The target is a lipid/polyisoprenoid-binding YceI-like domain-containing protein from Verrucomicrobiota.

Target sequence: MKLSLCLFCLMAGSALADTSRWSGTSAISFDGTSTLHDWGGKVAAKPFATTVTTDAAGNPTRVEAIVTVEVAKMDTAEAKRDENMLKAMQATAYPLITGVIDTPFTALHQGDAVPVTLPLKLNMLGKTQTLTGRISHWQQQGDKASFDLDFELSLKKSDIKVPSVLLIIRVGDTIKVHAAVSLKRNPS

Starting nanobody, our first template: QVQLQESGGGLVQAGGSLRLSCAAAGRTDSILLMGWFRQAPGKEREFVGTMDLRSGVTYYADSVKGRFIISRDNAKNTVYLQMNSLKPEDTAVYYCAAFAYVPGTDELKWYWGQGTQVTVSS

The two are predicted to dock like this:
Amino acid sequence: MKLSLCLFCLMAGSALADTSRWSGTSAISFDGTSTLHDWGGKVAAKPFATTVTTDAAGNPTRVEAIVTVEVAKMDTAEAKRDENMLKAMQATAYPLITGVIDTPFTALHQGDAVPVTLPLKLNMLGKTQTLTGRISHWQQQGDKASFDLDFELSLKKSDIKVPSVLLIIRVGDTIKVHAAVSLKRNPS
Amino acid sequence: QVQLQESGGGLVQAGGSLRLSCAAAGRTDSILLMGWFRQAPGKEREFVGTMDLRSGVTYYADSVKGRFIISRDNAKNTVYLQMNSLKPEDTAVYYCAAFAYVPGTDELKWYWGQGTQVTVSS
Repeated sequence: MKLSLCLFCLMAGSALADTSRWSGTSAISFDGTSTLHDWGGKVAAKPFATTVTTDAAGNPTRVEAIVTVEVAKMDTAEAKRDENMLKAMQATAYPLITGVIDTPFTALHQGDAVPVTLPLKLNMLGKTQTLTGRISHWQQQGDKASFDLDFELSLKKSDIKVPSVLLIIRVGDTIKVHAAVSLKRNPS
Repeated sequence: QVQLQESGGGLVQAGGSLRLSCAAAGRTDSILLMGWFRQAPGKEREFVGTMDLRSGVTYYADSVKGRFIISRDNAKNTVYLQMNSLKPEDTAVYYCAAFAYVPGTDELKWYWGQGTQVTVSS
């Protein structure tokens, strides 16, 4: 998306700052390592809203979204690994992983016409990590947009204690997350 | 710094309805999500539904979708859970929850109410 800077001067400018609302979905995959082999899993985020604020000239100034994942819905394709993951995540006490995006548009790193990074806060096990995601494969046609978001998170920063008593496998600290994001602008 | 008070629980026959209320107090301007969880006897606490307070968008667990409706009264910082077509399986302690910034920090935290009992009789 290209930004056209059009300075509306004067109080005679009749355009108002406005918001647009987009309905969002995301298919999320995550990959980790261990002393035995690499592992991964998938989850769909709950449907979410994305709000883009624009100034009187129509330029974006802020993006906001709250994205929620149910821990119990994460699927590593093996029932025992899923069970161990739920215990490590303390799914009863912390059933949701929540990502918060609340970014002034000027704080986004911009390429030619689209952002390339996206700051986010991730709350997992009651702990917040501040992360920077990388945006790629941005596409927009009319009222639809899609992109990929990639970031890494730390299990230690969430105080995750992986049980090893029944398993000799140790899990690597860094988890790579890939989110395929689809947005559709809501009718005004 | 957020306090939550549930009300509206009670005994109801199967097929009936109840409306739960959750009043938020304290630093309510920091709240991003409000919602409901429940815990049945002998089971783990489970997600029921949440509302994004900035957009009004709601999300529900599959087990309650189409039967439960979350709404709000912004003037009173109150979120409601309208529970329709109640089943004995809906019997649980229902907890209000809020997801909010900790004041003066970038930290996010879930705050919990004390719970209100809902009992659905056959």

Every structure and binding outcome here is a computed prediction rather than a measurement.

## Mutant 1

Making D52F, R54V and S55F in the binder is expected to lower affinity sharply. In the template, R54 forms salt bridges with target E64 and D102, while D52 and S55 only graze the surface. The mutant cannot be placed reliably, and we cannot blame any one substitution.

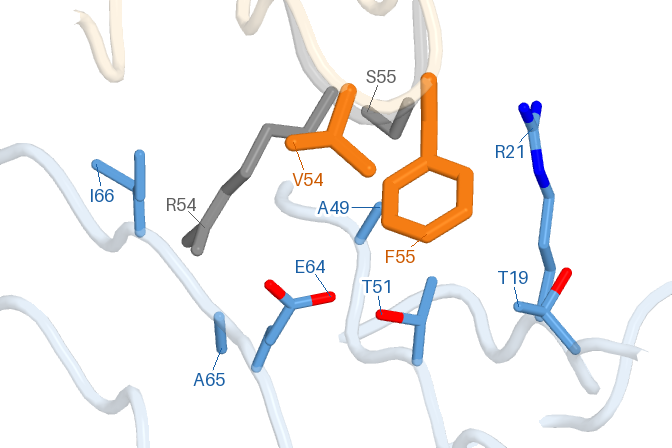
S55F and R54V near target R21, E64 and I66, with old side chains gray, new ones orange and target residues blue. Throughout, dashed lines are the polar contacts of just the one model drawn; the description keeps to bonds found in a majority of the models.

## Mutant 2

With L33S, predicted binding weakens greatly. Leucine rests against target I66, whereas serine finds no lasting contact. A small polar group probably leaves that hydrophobic side chain poorly covered.

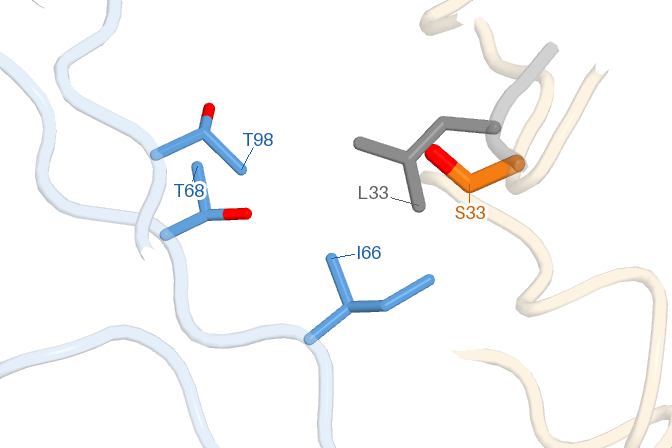
L33S beside target I66, T68 and T98.

## Mutant 3

Now take W110M: the modelled hold becomes much looser. Tryptophan lies against target L96, which methionine hardly reaches. A flexible chain seems a poor stand-in for the broad ring.

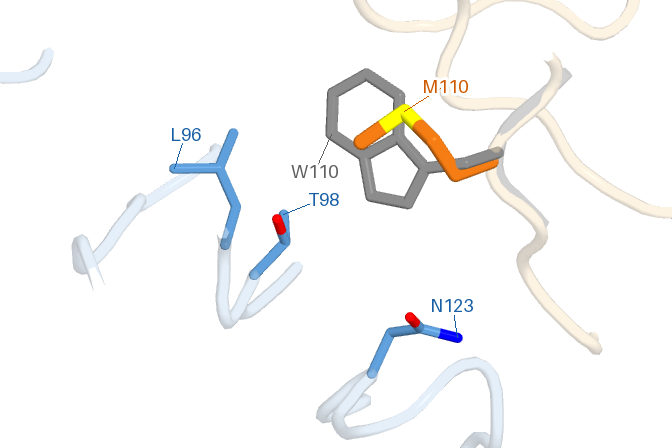
W110M with target L96, T98 and N123.

## Mutant 4

If we test L32K, D52T and F99Y together, we expect them to finish far behind the template. Originally, L32 meets target I66 and V100, and F99 meets target T98 and N123. Now no dependable complex emerges. Putting a charge on a hydrophobic patch may hurt, though that substitution isn't isolated.

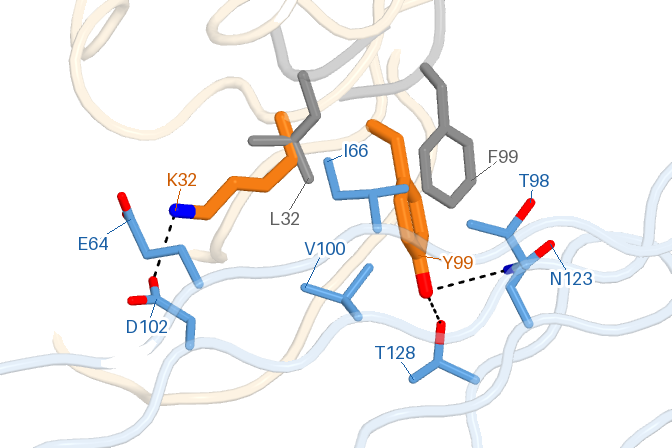
F99Y and L32K among target I66, T98, V100 and N123.

## Mutant 5

Given L32I, T50S and F99R, the mutant is expected to fall far short of the template. Binder T50 only brushes target L96, so disturbing the fuller contacts of L32 and F99 looks the likelier cost. With the mutant's placement uncertain, that remains a guess.

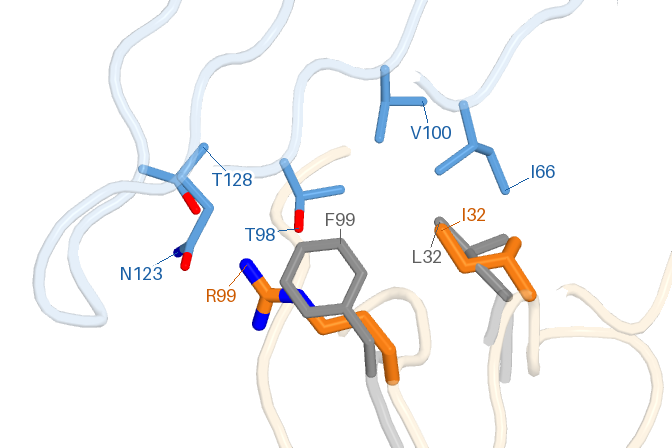
F99R and L32I near target I66, T98 and N123.

## Mutant 6

R54L is predicted to be roughly affinity-neutral. The salt bridges to target E64 and D102 disappear, but leucine leans on E64, and a backbone hydrogen bond forms to target R21. Perhaps these compensate, or the bridges add little. We keep the template.

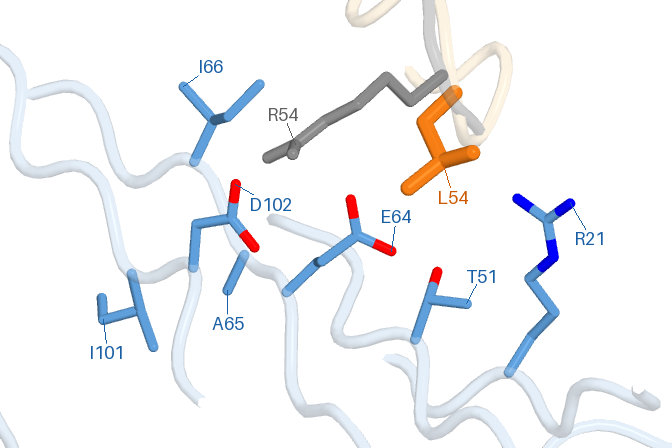
R54L with target R21, E64 and D102.

## Mutant 7

L33Y in the binder is expected to lower affinity steeply. Where leucine fits against target I66, tyrosine yields no trustworthy arrangement. Recalling serine, we can infer that this spot prefers a medium-sized hydrophobic side chain.

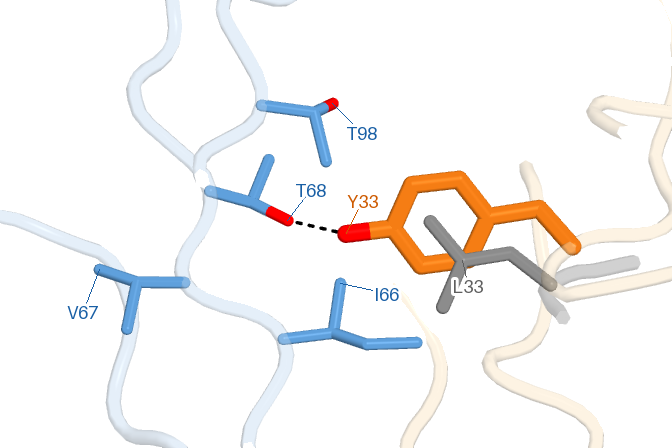
L33Y beside target I66, T68 and T98.

## Mutant 8

With W110L, computed binding weakens severely, and the binder has no well-defined position. Leucine, like methionine, is hydrophobic, so the contact with target L96 apparently depends on tryptophan's size or shape too.

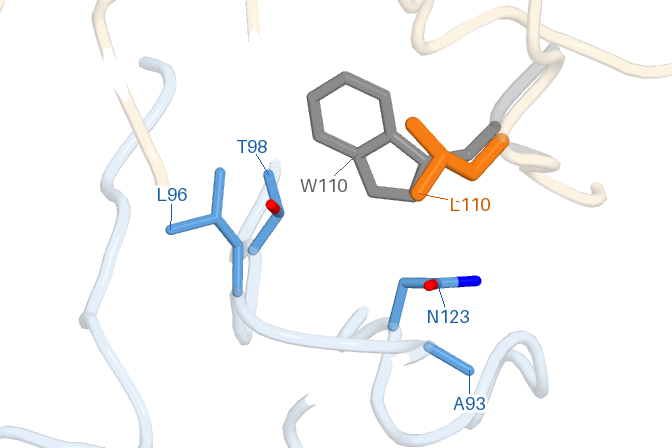
W110L near target L96, T98 and N123.

## Mutant 9

Next come L32F, L33V and L108P, and the predicted grip is much looser. Both F32 and V33 still touch target I66, and P108 retains leucine's contacts with target V100, K121, N123 and T128. Elsewhere, binder F47 trades target L96 for K46, and binder Y59 gains hydrogen bonds to the target backbone. These shifts don't clearly explain so large a loss.

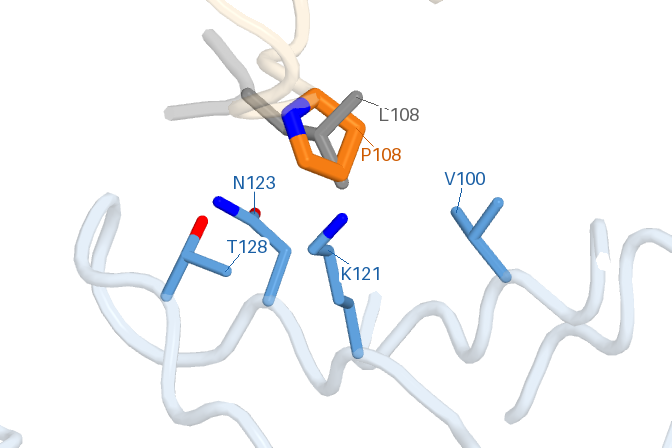
L108P among target V100, K121, N123 and T128.

## Mutant 10

If we test L33I, Y59L and L108Y, we expect them to come out about level with the template, which stays. I33 still meets target I66, L59 keeps target K46 and P47 while adding T68, and Y108 preserves leucine's packing and backbone hydrogen bonds. Similar contacts plausibly give a similar result.

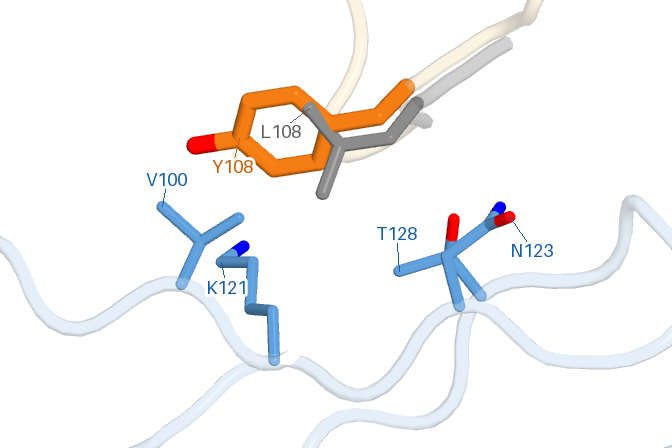
L108Y among target V100, K121, N123 and T128.

## Mutant 11

Given S55F alone, the mutant is expected to fall short of the template. Serine skims target A49, while phenylalanine covers target R21, A49 and T51, so added contact is no guarantee. Binder R54 also comes near the like-charged target R62. The ring may suit these partly polar surroundings poorly, but the contacts don't settle it.

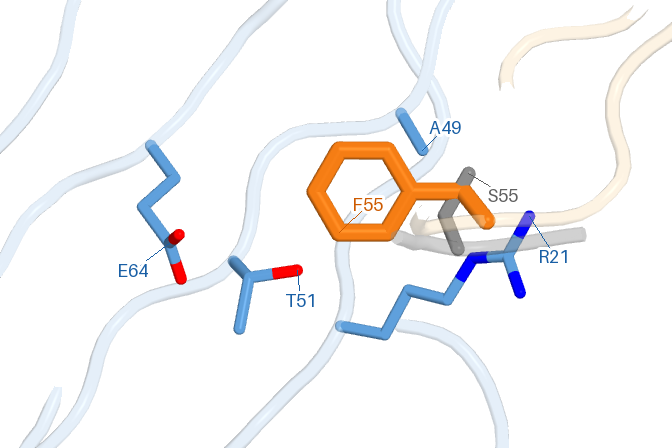
S55F with target R21, A49, T51 and E64.

## Mutant 12

L32G is predicted to be affinity-reducing. Without a side chain, this position loses target V100 and scarcely reaches I66, and binder E44 loses its hydrogen bond to target T92. Missing hydrophobic packing is a likely cause.

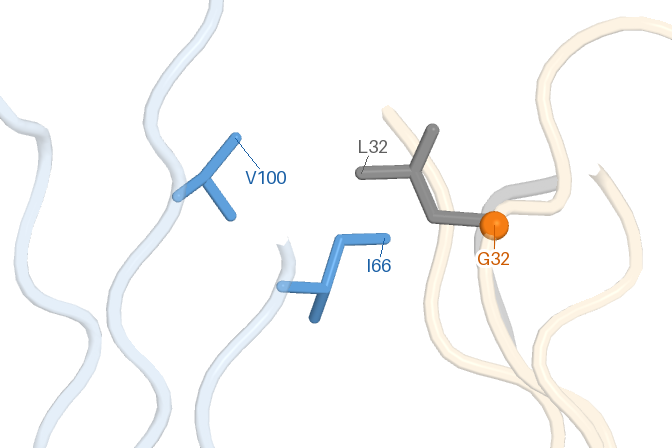
L32G beside target I66 and V100.

## Mutant 13

Making S55R, F99Q and Y101D in the binder is expected to raise affinity. Unlike serine, R55 stretches across the target's strands, hydrogen bonding to R21 and T51 and forming a salt bridge with E64. Q99 hydrogen bonds to target T98 and N123, where phenylalanine only packed. D101 turns a glancing contact with target K121 into a salt bridge.

Matching polar partners plausibly outweighs some lost packing by binder L32 and D106, though we can't divide the credit. All three substitutions enter the new template.

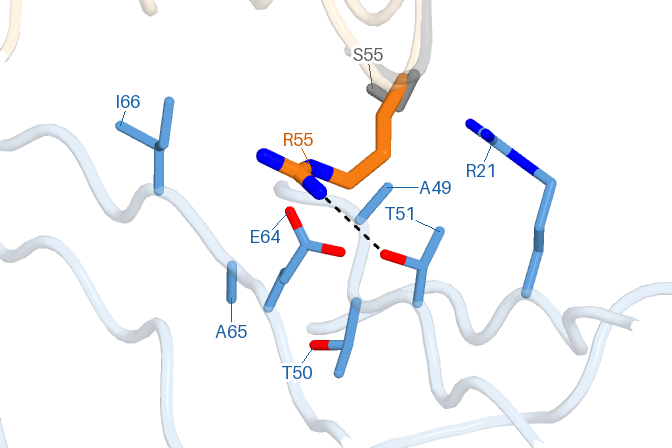
S55R with target R21, A49, T51 and E64.

## Mutant 14

With R55D on this new template, predicted binding weakens drastically, and no reliable complex appears. Aspartate is probably too short for arginine's contacts, and its negative charge could repel target E64.

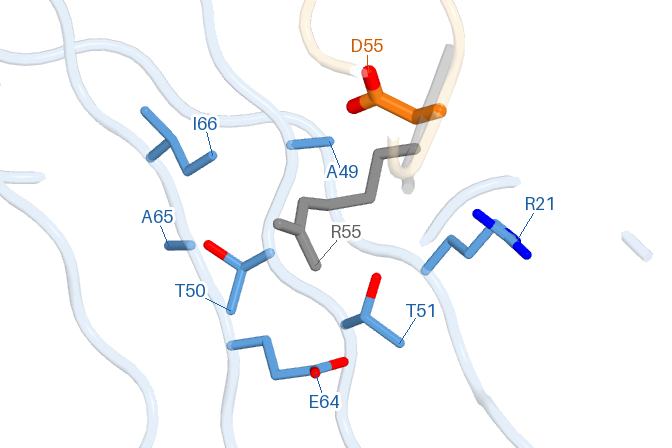
R55D near target R21, T51 and E64.

## Mutant 15

Now take D52W: the modelled hold is tighter. In the template, aspartate touches target I66, whereas tryptophan spreads over target E64, A65 and I66. It likely helps by covering more surface and removing a negative charge near E64. Binder D62 also gains a salt bridge to target K46, while binder R55 sheds some packing. We carry D52W into the template.

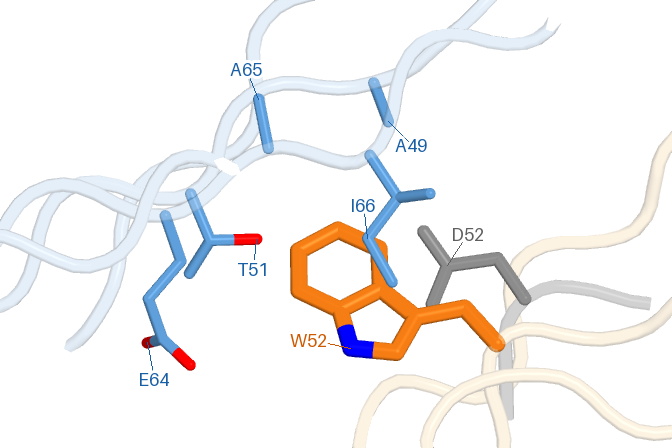
D52W beside target E64, A65 and I66.

## Mutant 16

If we test L33I, D106N and L108P, we expect them to trail the template by far. There, D106 makes a backbone hydrogen bond to target K121, and L108 makes others to target N123 and T128. The mutant's contacts cannot be trusted. Proline restricts the backbone and appears in mutant 9 too, making it a suspect, though an unproven one.

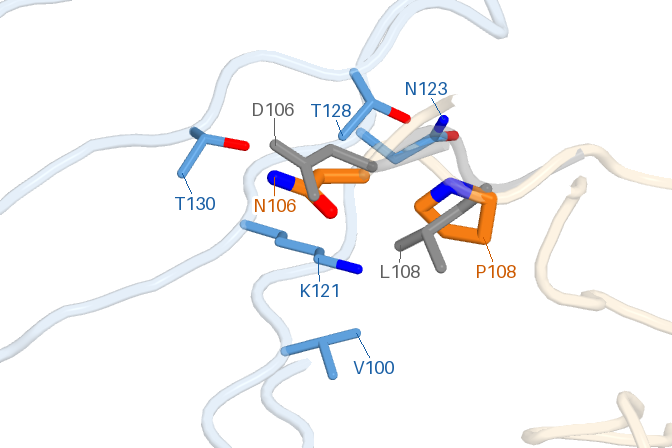
L108P and D106N overlaid on the template's pose, near target K121, N123 and T128.

## Mutant 17

Given W52T, L108K and W110N, the mutant is expected to fall far short of the template. The original side chains cover target I66, V100 and L96, respectively. With all three made polar, no convincing placement remains, probably because so much hydrophobic contact goes at once.

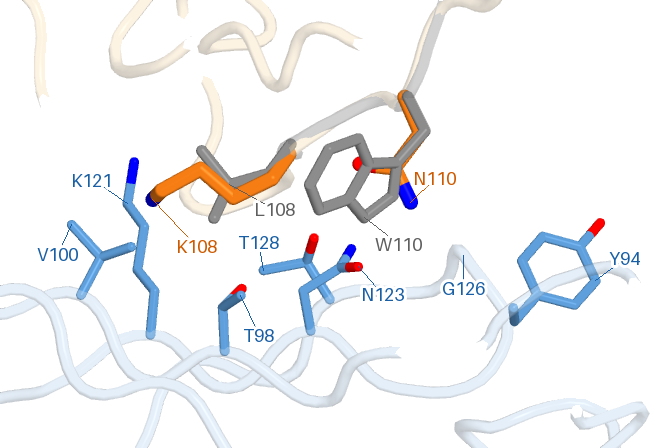
L108K and W110N overlaid on the template's pose, near target T98, V100 and N123.

## What this target wants

The best predicted design is mutant 15, carrying D52W, S55R, F99Q and Y101D: QVQLQESGGGLVQAGGSLRLSCAAAGRTDSILLMGWFRQAPGKEREFVGTMWLRRGVTYYADSVKGRFIISRDNAKNTVYLQMNSLKPEDTAVYYCAAQADVPGTDELKWYWGQGTQVTVSS

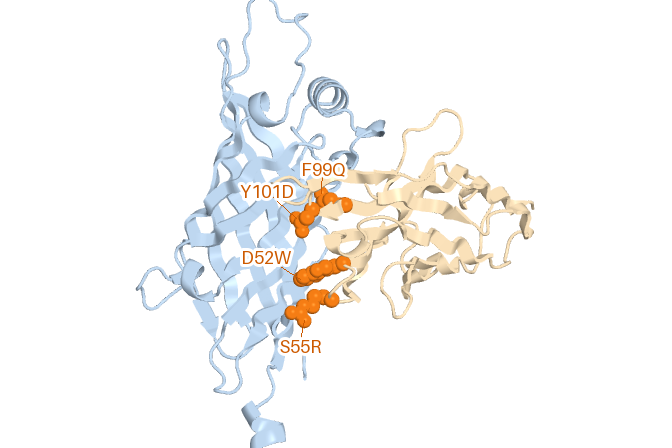
The final complex, with the target pale blue, the binder pale orange and side chains that differ from the start as orange spheres.

The predictions favor hydrophobic cover over target I66, V100 and L96. On the binder, that means leucine at 32, a medium aliphatic side chain at 33, and tryptophans at 52 and 110. Binder L108 adds packing and backbone hydrogen bonds, with tyrosine tolerated there in one combination.

Around that patch, they favor a set of matched polar partners: binder R55 with target E64, binder Q99 with target T98 and N123, and binder D101 with target K121. Binder R54 appears replaceable by leucine, at least in the starting design.

They disfavor glycine at binder position 32, serine or tyrosine at 33, phenylalanine or aspartate at 55, smaller side chains at 110, and possibly proline at 108.